The target is an ESX-1 secretion-associated protein from Gryllotalpicola, or possibly one domain of it.

Target sequence: MTEEDGPRGIVTDADTAYEAIRAINHATIWSGGIPAPTIYSVLGNLKTAIGFGTEQALGQLADRLVDSLDEYDVIEDSGGNPAESVAAAVDHLRAAAALAGQIGNHVSAAQNAIAGQGHRGRIDAGRS

Starting antibody Fv, with VH and VL each numbered sequentially: VH: EVKLLESGPGLVQPSQTLSLTCTVSGFSLTKNEVSWVRQPPGKGLEWIAAIDEDGNAYYNSALKSRLSINRDTSKSQVFLKMNSLQTEDTAIYFCTRLDAFEPLDYWGPGTMVTVSS VL: DIQMTQSPPSLSASLGDKVTITCQASQDVYIAVAWYQQKPGKAPRQLIRYASELVLGTPSRFSGSGSGRDFSFSISNVASEDIASYYCLQIYRGLTFGAGTKLEIK

The two are predicted to dock like this:
């Protein structure tokens, strides 16, 4: 496996996506309530990043994996059939892409539901 | 290769302040969280404190008034202080990495702290 | 604060048995539960994340299930190397361990 195969940086880009979700989960383990304007901004990015944008990305990766069978001398460790393995992976990638589209739909609907909400600051809980 | 290693005084007297150091390698404190977990002899695990990748501190509510957690990111070290030690603070103290996807995935070997007069 | 009520506190099993340990959360923690094994004198080892996902290196005889507030951890075909204490942990809001379960083999 070499870093020269395929578009440069997409492995690093996947690592960056992994780290971004990890950071959201780290922050929300410790947070209190998060007001709607902040959630609205987060959902705006997530509907594309994990929804509609991921739908496109998974479809493209599936197609590029199919293309690789004609562009590389592909072998498998156990003597398996690369075309069968790729077909199985593509079936799952296309199903995952459709689910990401549904994620996009639901995150978009959630964002829209709170679009008119704001706040006037924290409720005063006193000094303790 | 992720590693964590605790160091501390071993034996301390009641009412004194415990100071523990966790030295980490194989990951950055600015991208990862570290927790302290203790275990009294023969008893269960108790989470006591964490420090996040921004340096914010979080504490077990029952112990919060006695605890302080800090770090030095340039030395890859996390520090725990506990004031007003009592004999029931006798425990093995572990530092461990907190990851949201693989929580507490790497642990140090622990350091025994005995609080005895 | 979220409490994790783990039971039983101890178990005695024969080799080859199936054993089950439970944890109940005081609030909804969705799937944010992990399970740990601690052998005597050792640091804990993560076995399961997200209630049911075995981490790399966890033998397939271990399993976890549950969501919301009720979680189960099982060992099928118990072996002598499974003598340990087992702990659940929630990480949905702060961190809380269950009290632990000691497993002994008869």
């Amino acid at each position: 496996m070499t870093e020269e195969d395929g578009p440069r940086g997409i492995v690093t880009d996947a690592d960056t996506a992994y780290e971004a979700i990890r950071a959201i989960n780290h922050a929300t383990i410790w947070s209190g309530g998060i007001p709607a304007p902040t959630i609205y901004s987060v959902l705006g990015n997530l509907k594309t990043a994990i929804g509609f944008g991921t739908e496109q990305a998974l479809g493209q990766l599936a197609d590029r994996l199919v293309d690789s069978l004609d562009e590389y001398d592909v072998i498998e460790d156990s003597g398996g059939n690369p075309a069968e393995s790729v077909a199985a992976a593509v079936d799952h990638l296309r199903a995952a892409a459709a689910l990401a589209g549904q994620i996009g739909n639901h995150v978009s609907a959630a964002q829209n539901a709170i679009a008119g909400q704001g706040h006037r600051g924290r409720i005063d809980a006193g000094r303790s | 290769e992720v590693k964590l290693l605790e160091s501390g005084p071993g034996l301390v007297q009641p009412s004194q302040t415990l100071s523990l150091t966790c030295t980490v390698s194989g990951f950055s404190l600015t991208k990862n969280e570290v927790s302290w977990v203790r275990q009294p002899p023969g008893k269960g695990l108790e989470w006591i404190a964490a420090i996040d990748e921004d340096g914010n501190a979080y504490y077990n509510s029952a112990l919060k008034s006695r605890l302080s957690i800090n770090r030095d990111t340039s030395k890859s070290q996390v520090f725990l202080k506990m004031n007003s030690l009592q004999t029931e603070d006798t425990a093995i103290y572990f530092c461990t990495r907190l990851d949201a996807f693989e929580p507490l995935d790497y642990w140090g070997p622990g350091t025994m702290v005995t609080v005895s007069s | 604060d979220i409490q994790m009520t783990q039971s039983p506190p101890s178990l005695s099993a024969s080799l080859g048995d199936k054993v089950t340990i439970t944890c109940q959360a005081s609030q909804d923690v969705y799937i944010a539960v992990a399970w740990y094994q601690q052998k005597p004198g050792k640091a804990p080892r993560q076995l399961i994340r997200y209630a049911s996902e075995l981490v790399l290196g966890t033998p397939s005889r271990f399993s976890g299930s549950g969501s919301g507030r009720d979680f189960s951890f099982s060992i099928s075909n118990v072996a002598s190397e499974d003598i340990a204490s087992y702990y659940c942990l929630q990480i949905y809001r702060g961190l809380t361990f269950g009290a632990g379960t000691k497993l002994e083999i008869k």

Every structure and binding outcome here comes from computation rather than experiment.

The first candidate combined two substitutions in CDR-H3, VH L98H+F101L. L98 had packed against target W30, and F101 against target Y18, I21 and R22. Owing to this pair, the predicted complex weakened. No reliable binding pose emerged, so there were no new contacts to inspect. A more polar side chain at 98 or the loss of the ring at 101 could have been responsible, and the starting sequence remained the working design.

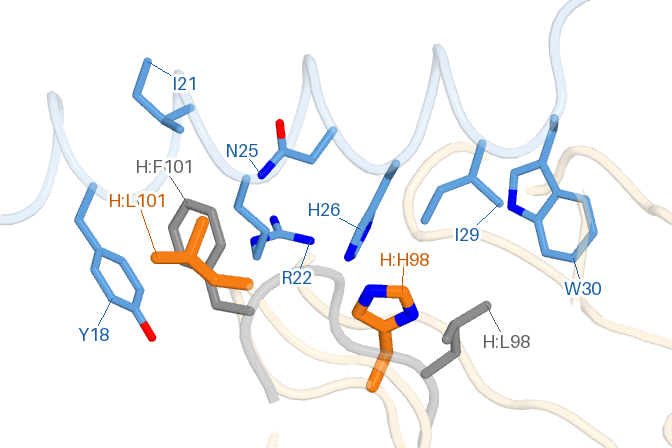
VH L98H+F101L beside target Y18, I21, R22, H26 and W30, with old side chains in gray, new ones in orange and target residues in blue. Each close-up shows one of several predicted models, with close polar atoms joined by dashes; the text counts only contacts that most of the models share.

Next came VL Y92F in CDR-L3, where the tyrosine only grazed target T28 and I29. This substitution increased the binder's predicted affinity. The phenylalanine, which lacks only the hydroxyl, grazed the same two residues, so the contacts did not explain the gain. Y92F entered the working design.

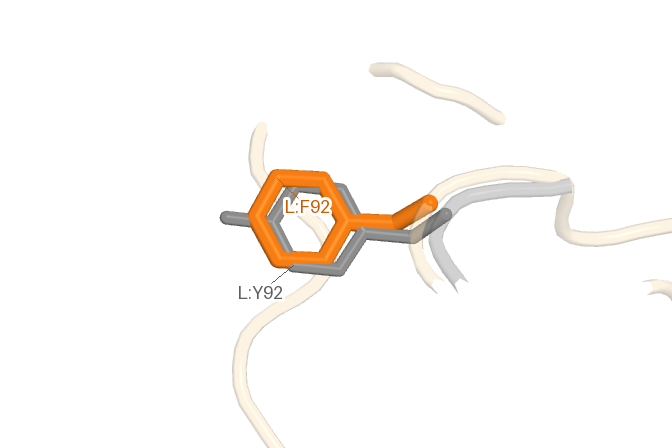
VL Y92F, with no target residue close enough to be drawn.

VH F101I put a branched aliphatic side chain in place of the ring lying against target Y18, I21 and R22. The prediction was a much worse binder, with no dependable pose. Isoleucine is hydrophobic too, but it probably lacked the reach and flat face needed to cover three residues along a helix. F101 stayed.

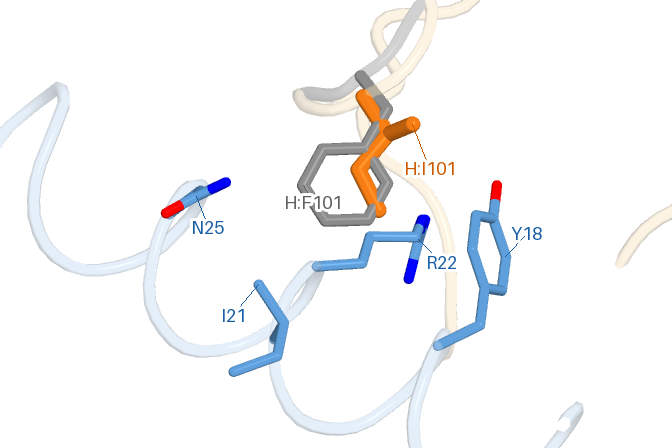
VH F101I with target Y18, I21, R22 and N25.

In CDR-H2, VH Y58W enlarged an aromatic residue that packed against target W30. By the prediction, this was probably a neutral change. The tryptophan also leaned on W30, suggesting that the extra ring area added nothing useful. It was not carried forward.

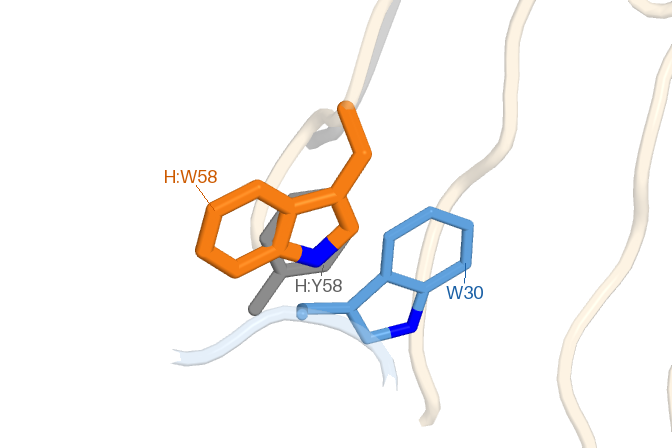
VH Y58W next to target W30.

VH L98T placed a smaller, more polar residue where leucine met target W30. With this substitution, the modelled complex weakened sharply and could not be placed with confidence. Threonine likely left part of the large indole ring uncovered while bringing a hydroxyl into a greasy spot. The working design kept its leucine.

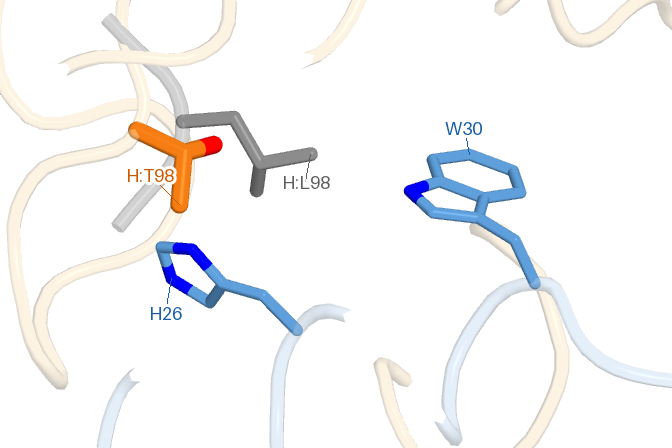
VH L98T with target H26 and W30.

VL R93T replaced a CDR-L3 arginine that hydrogen-bonded to the backbone of target S31. The change left the binder's predicted affinity about where it was. Threonine lost that bond and only brushed target I29. A hydrogen bond at the rim of an interface competes with water, which may be why this one counted for little. R93 was retained.

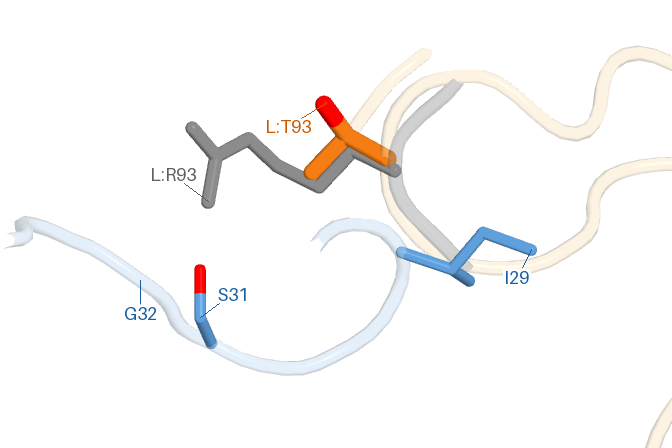
VL R93T near target I29, S31 and G32.

VH E33K reversed the charge of a CDR-H1 residue that packed on target H26 and hydrogen-bonded to target W30. The result was a far worse predicted binder, for which no trustworthy pose was found. Lysine cannot accept a hydrogen bond from the indole, and its long, positively charged side chain was probably hard to accommodate between the two rings. The substitution was dropped.

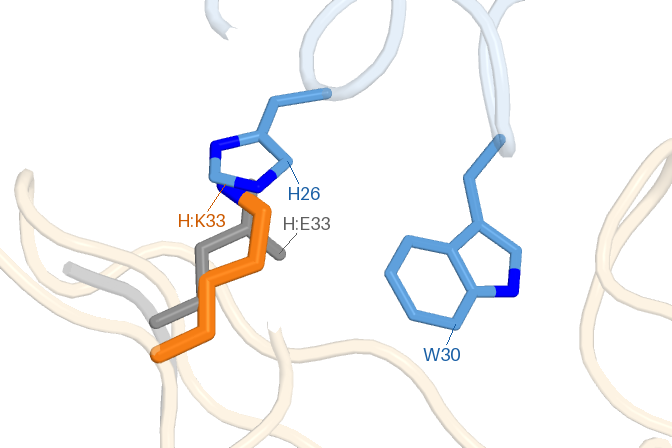
VH E33K with target H26 and W30.

VH Y58H+L98F changed two residues that both packed against target W30. Together they probably made a better binder, according to the model. H58 kept the contact with W30, while F98 packed on target I29. The larger hydrophobic side chain at 98 may have filled the space better, but neither substitution was tested alone, so the credit belonged to the pair. Both joined the working design.

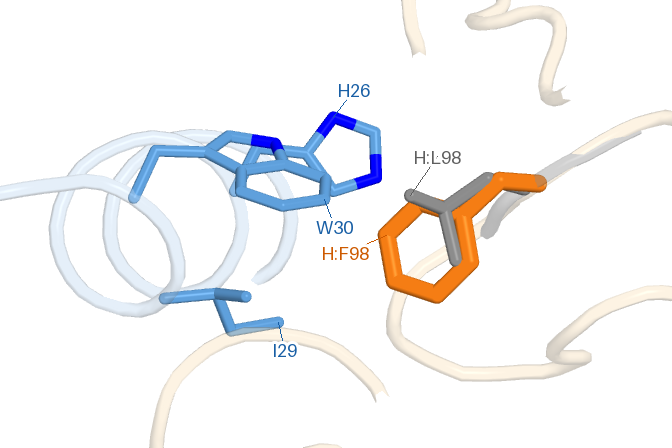
VH L98F, one of the two substitutions, with target H26, I29 and W30.

VH F101L was then tried by itself, again replacing the ring that covered target Y18, I21 and R22. Owing to the substitution, the computed complex weakened. Leucine still reached all three residues, but elsewhere VH E53 lost its hydrogen bond to target H26. Taken with the isoleucine result, this suggested that the patch suited a broad aromatic face better than an aliphatic side chain. F101 stayed in place.

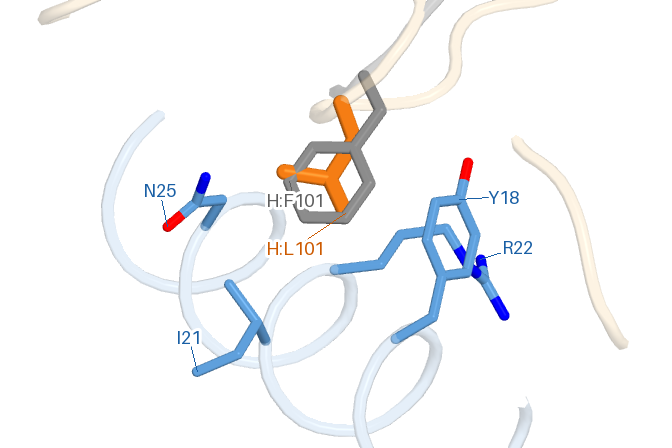
VH F101L with target Y18, I21, R22 and N25.

VH H58L exchanged the histidine resting on target W30 for leucine. This lowered the binder's predicted affinity. Leucine still touched W30, but VH A50 no longer did. Tyrosine, tryptophan and histidine had all been workable at 58, so a flat ring may have helped seat W30 among its other neighbours. The working design kept H58.

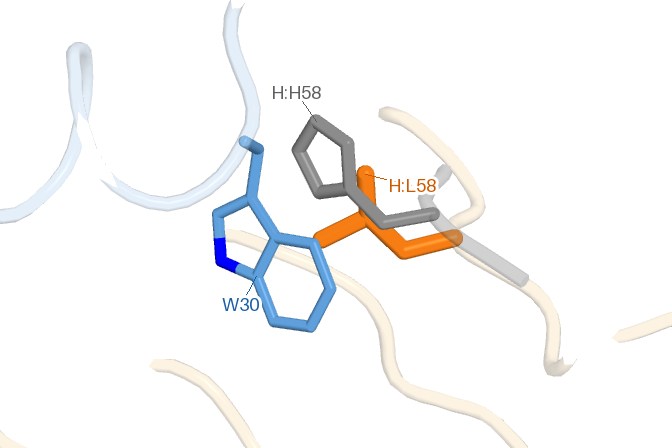
VH H58L next to target W30.

VH E33I put a hydrophobic side chain in place of the glutamate, which by then hydrogen-bonded to target H26 and W30 as well as packing on H26. The prediction was a better binder. Isoleucine gave up both bonds and packed against both rings. In addition, VH F98 gained contact with W30, and VH N32 picked up a hydrogen bond to target R22. Burying a charge is costly, and a compact nonpolar residue probably suited this space better than either glutamate or lysine. E33I was carried forward.

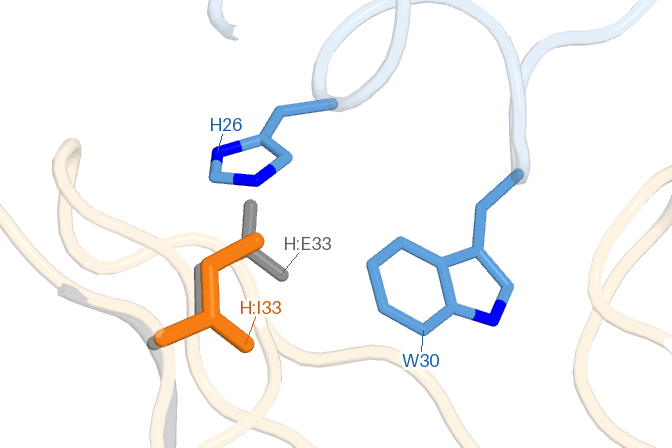
VH E33I with target H26 and W30.

VL R93E flipped the charge of an arginine that now only skimmed target I29 and S31. In the model, this was probably a neutral change. The glutamate stayed in faint contact with I29, and VH E53 lost a salt bridge to target R22 at no evident cost. With arginine, threonine and glutamate all faring alike, position 93 seemed peripheral. The working design was unchanged.

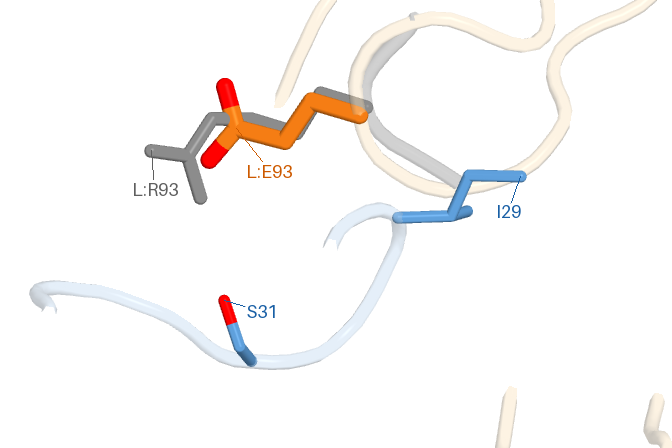
VL R93E near target I29 and S31.

VH A50L and VL L95Y came together, enlarging two residues that packed against target W30 from CDR-H2 and CDR-L3. With both in place, the predicted complex became much weaker. L50 still touched W30, and Y95 touched both W30 and target I29, but VH I33 lost its contact with W30. The added bulk may have crowded the pocket and shifted the indole, though the blame could not be assigned to either substitution. Neither was kept.

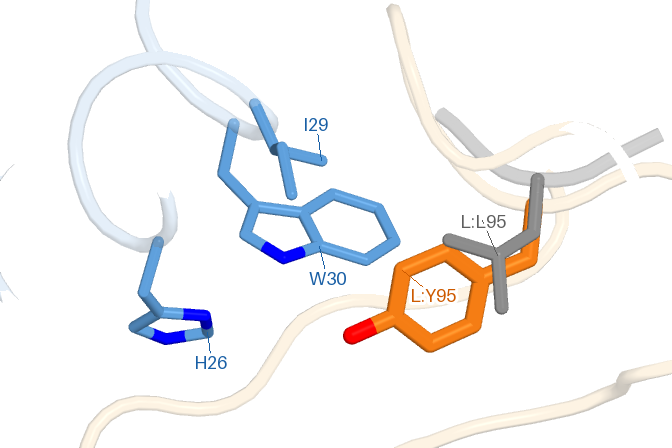
VL L95Y, one of the two substitutions, with target H26, I29 and W30.

VH E53Y replaced a CDR-H2 glutamate that formed a salt bridge with target R22 and both packed on and hydrogen-bonded to target H26. The change decreased the binder's predicted affinity. Tyrosine preserved both interactions with H26, and VH A100 gained packing there. However, the salt bridge disappeared, along with the hydrogen bonds to R22 from VH N32 and the backbone of VH K31. Since the salt bridge had been lost without penalty under VL R93E, the wider disruption around R22 was the likelier cause. E53 stayed.

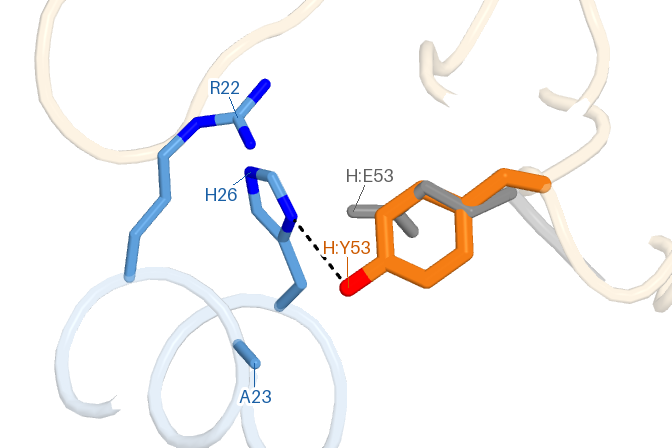
VH E53Y with target R22, A23 and H26.

The best design overall carried VH E33I+Y58H+L98F and VL Y92F. It was predicted to bind far better than the starting antibody, with moderate confidence in the modelled interface.

Final sequence: VH: EVKLLESGPGLVQPSQTLSLTCTVSGFSLTKNIVSWVRQPPGKGLEWIAAIDEDGNAHYNSALKSRLSINRDTSKSQVFLKMNSLQTEDTAIYFCTRFDAFEPLDYWGPGTMVTVSS VL: DIQMTQSPPSLSASLGDKVTITCQASQDVYIAVAWYQQKPGKAPRQLIRYASELVLGTPSRFSGSGSGRDFSFSISNVASEDIASYYCLQIFRGLTFGAGTKLEIK

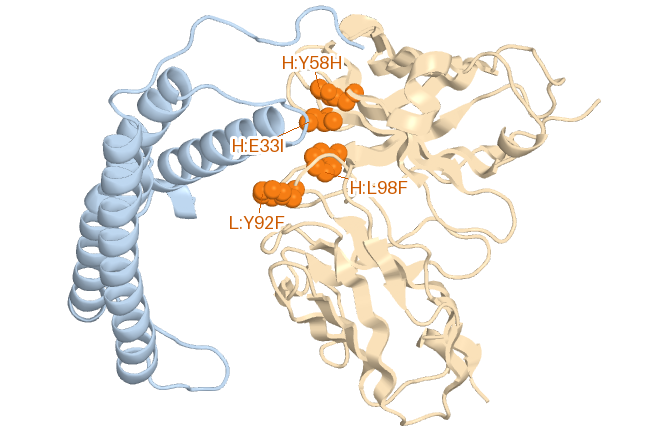
The whole final complex, with the target in pale blue, the binder in pale orange and the side chains that differ from the start as orange spheres.

For this target, the predictions favored a snug, largely nonpolar pocket around its loop residue W30, built from VH I33, W47, A50, H58 and F98 and VL L95. They preferred a compact hydrophobic side chain at VH 33, a ring at VH 58 and a sizeable hydrophobic residue at VH 98. Along the target's helix, they favored phenylalanine at VH 101 over the Y18, I21 and R22 patch, and a polar network around R22 involving VH N32, the K31 backbone and the acidic E53 and D99. Backbone hydrogen bonds from VH A100 to target H26 and from VL G94 to target I29 completed the modelled interface. At the rim, VL 93 tolerated varied chemistry, and phenylalanine was preferred to tyrosine at VL 92 for no clear reason.

The predictions argued against lysine at VH 33, a small polar residue at VH 98, aliphatic replacements at VH 58 or 101, tyrosine at VH 53, and enlarging VH 50 and VL 95 together.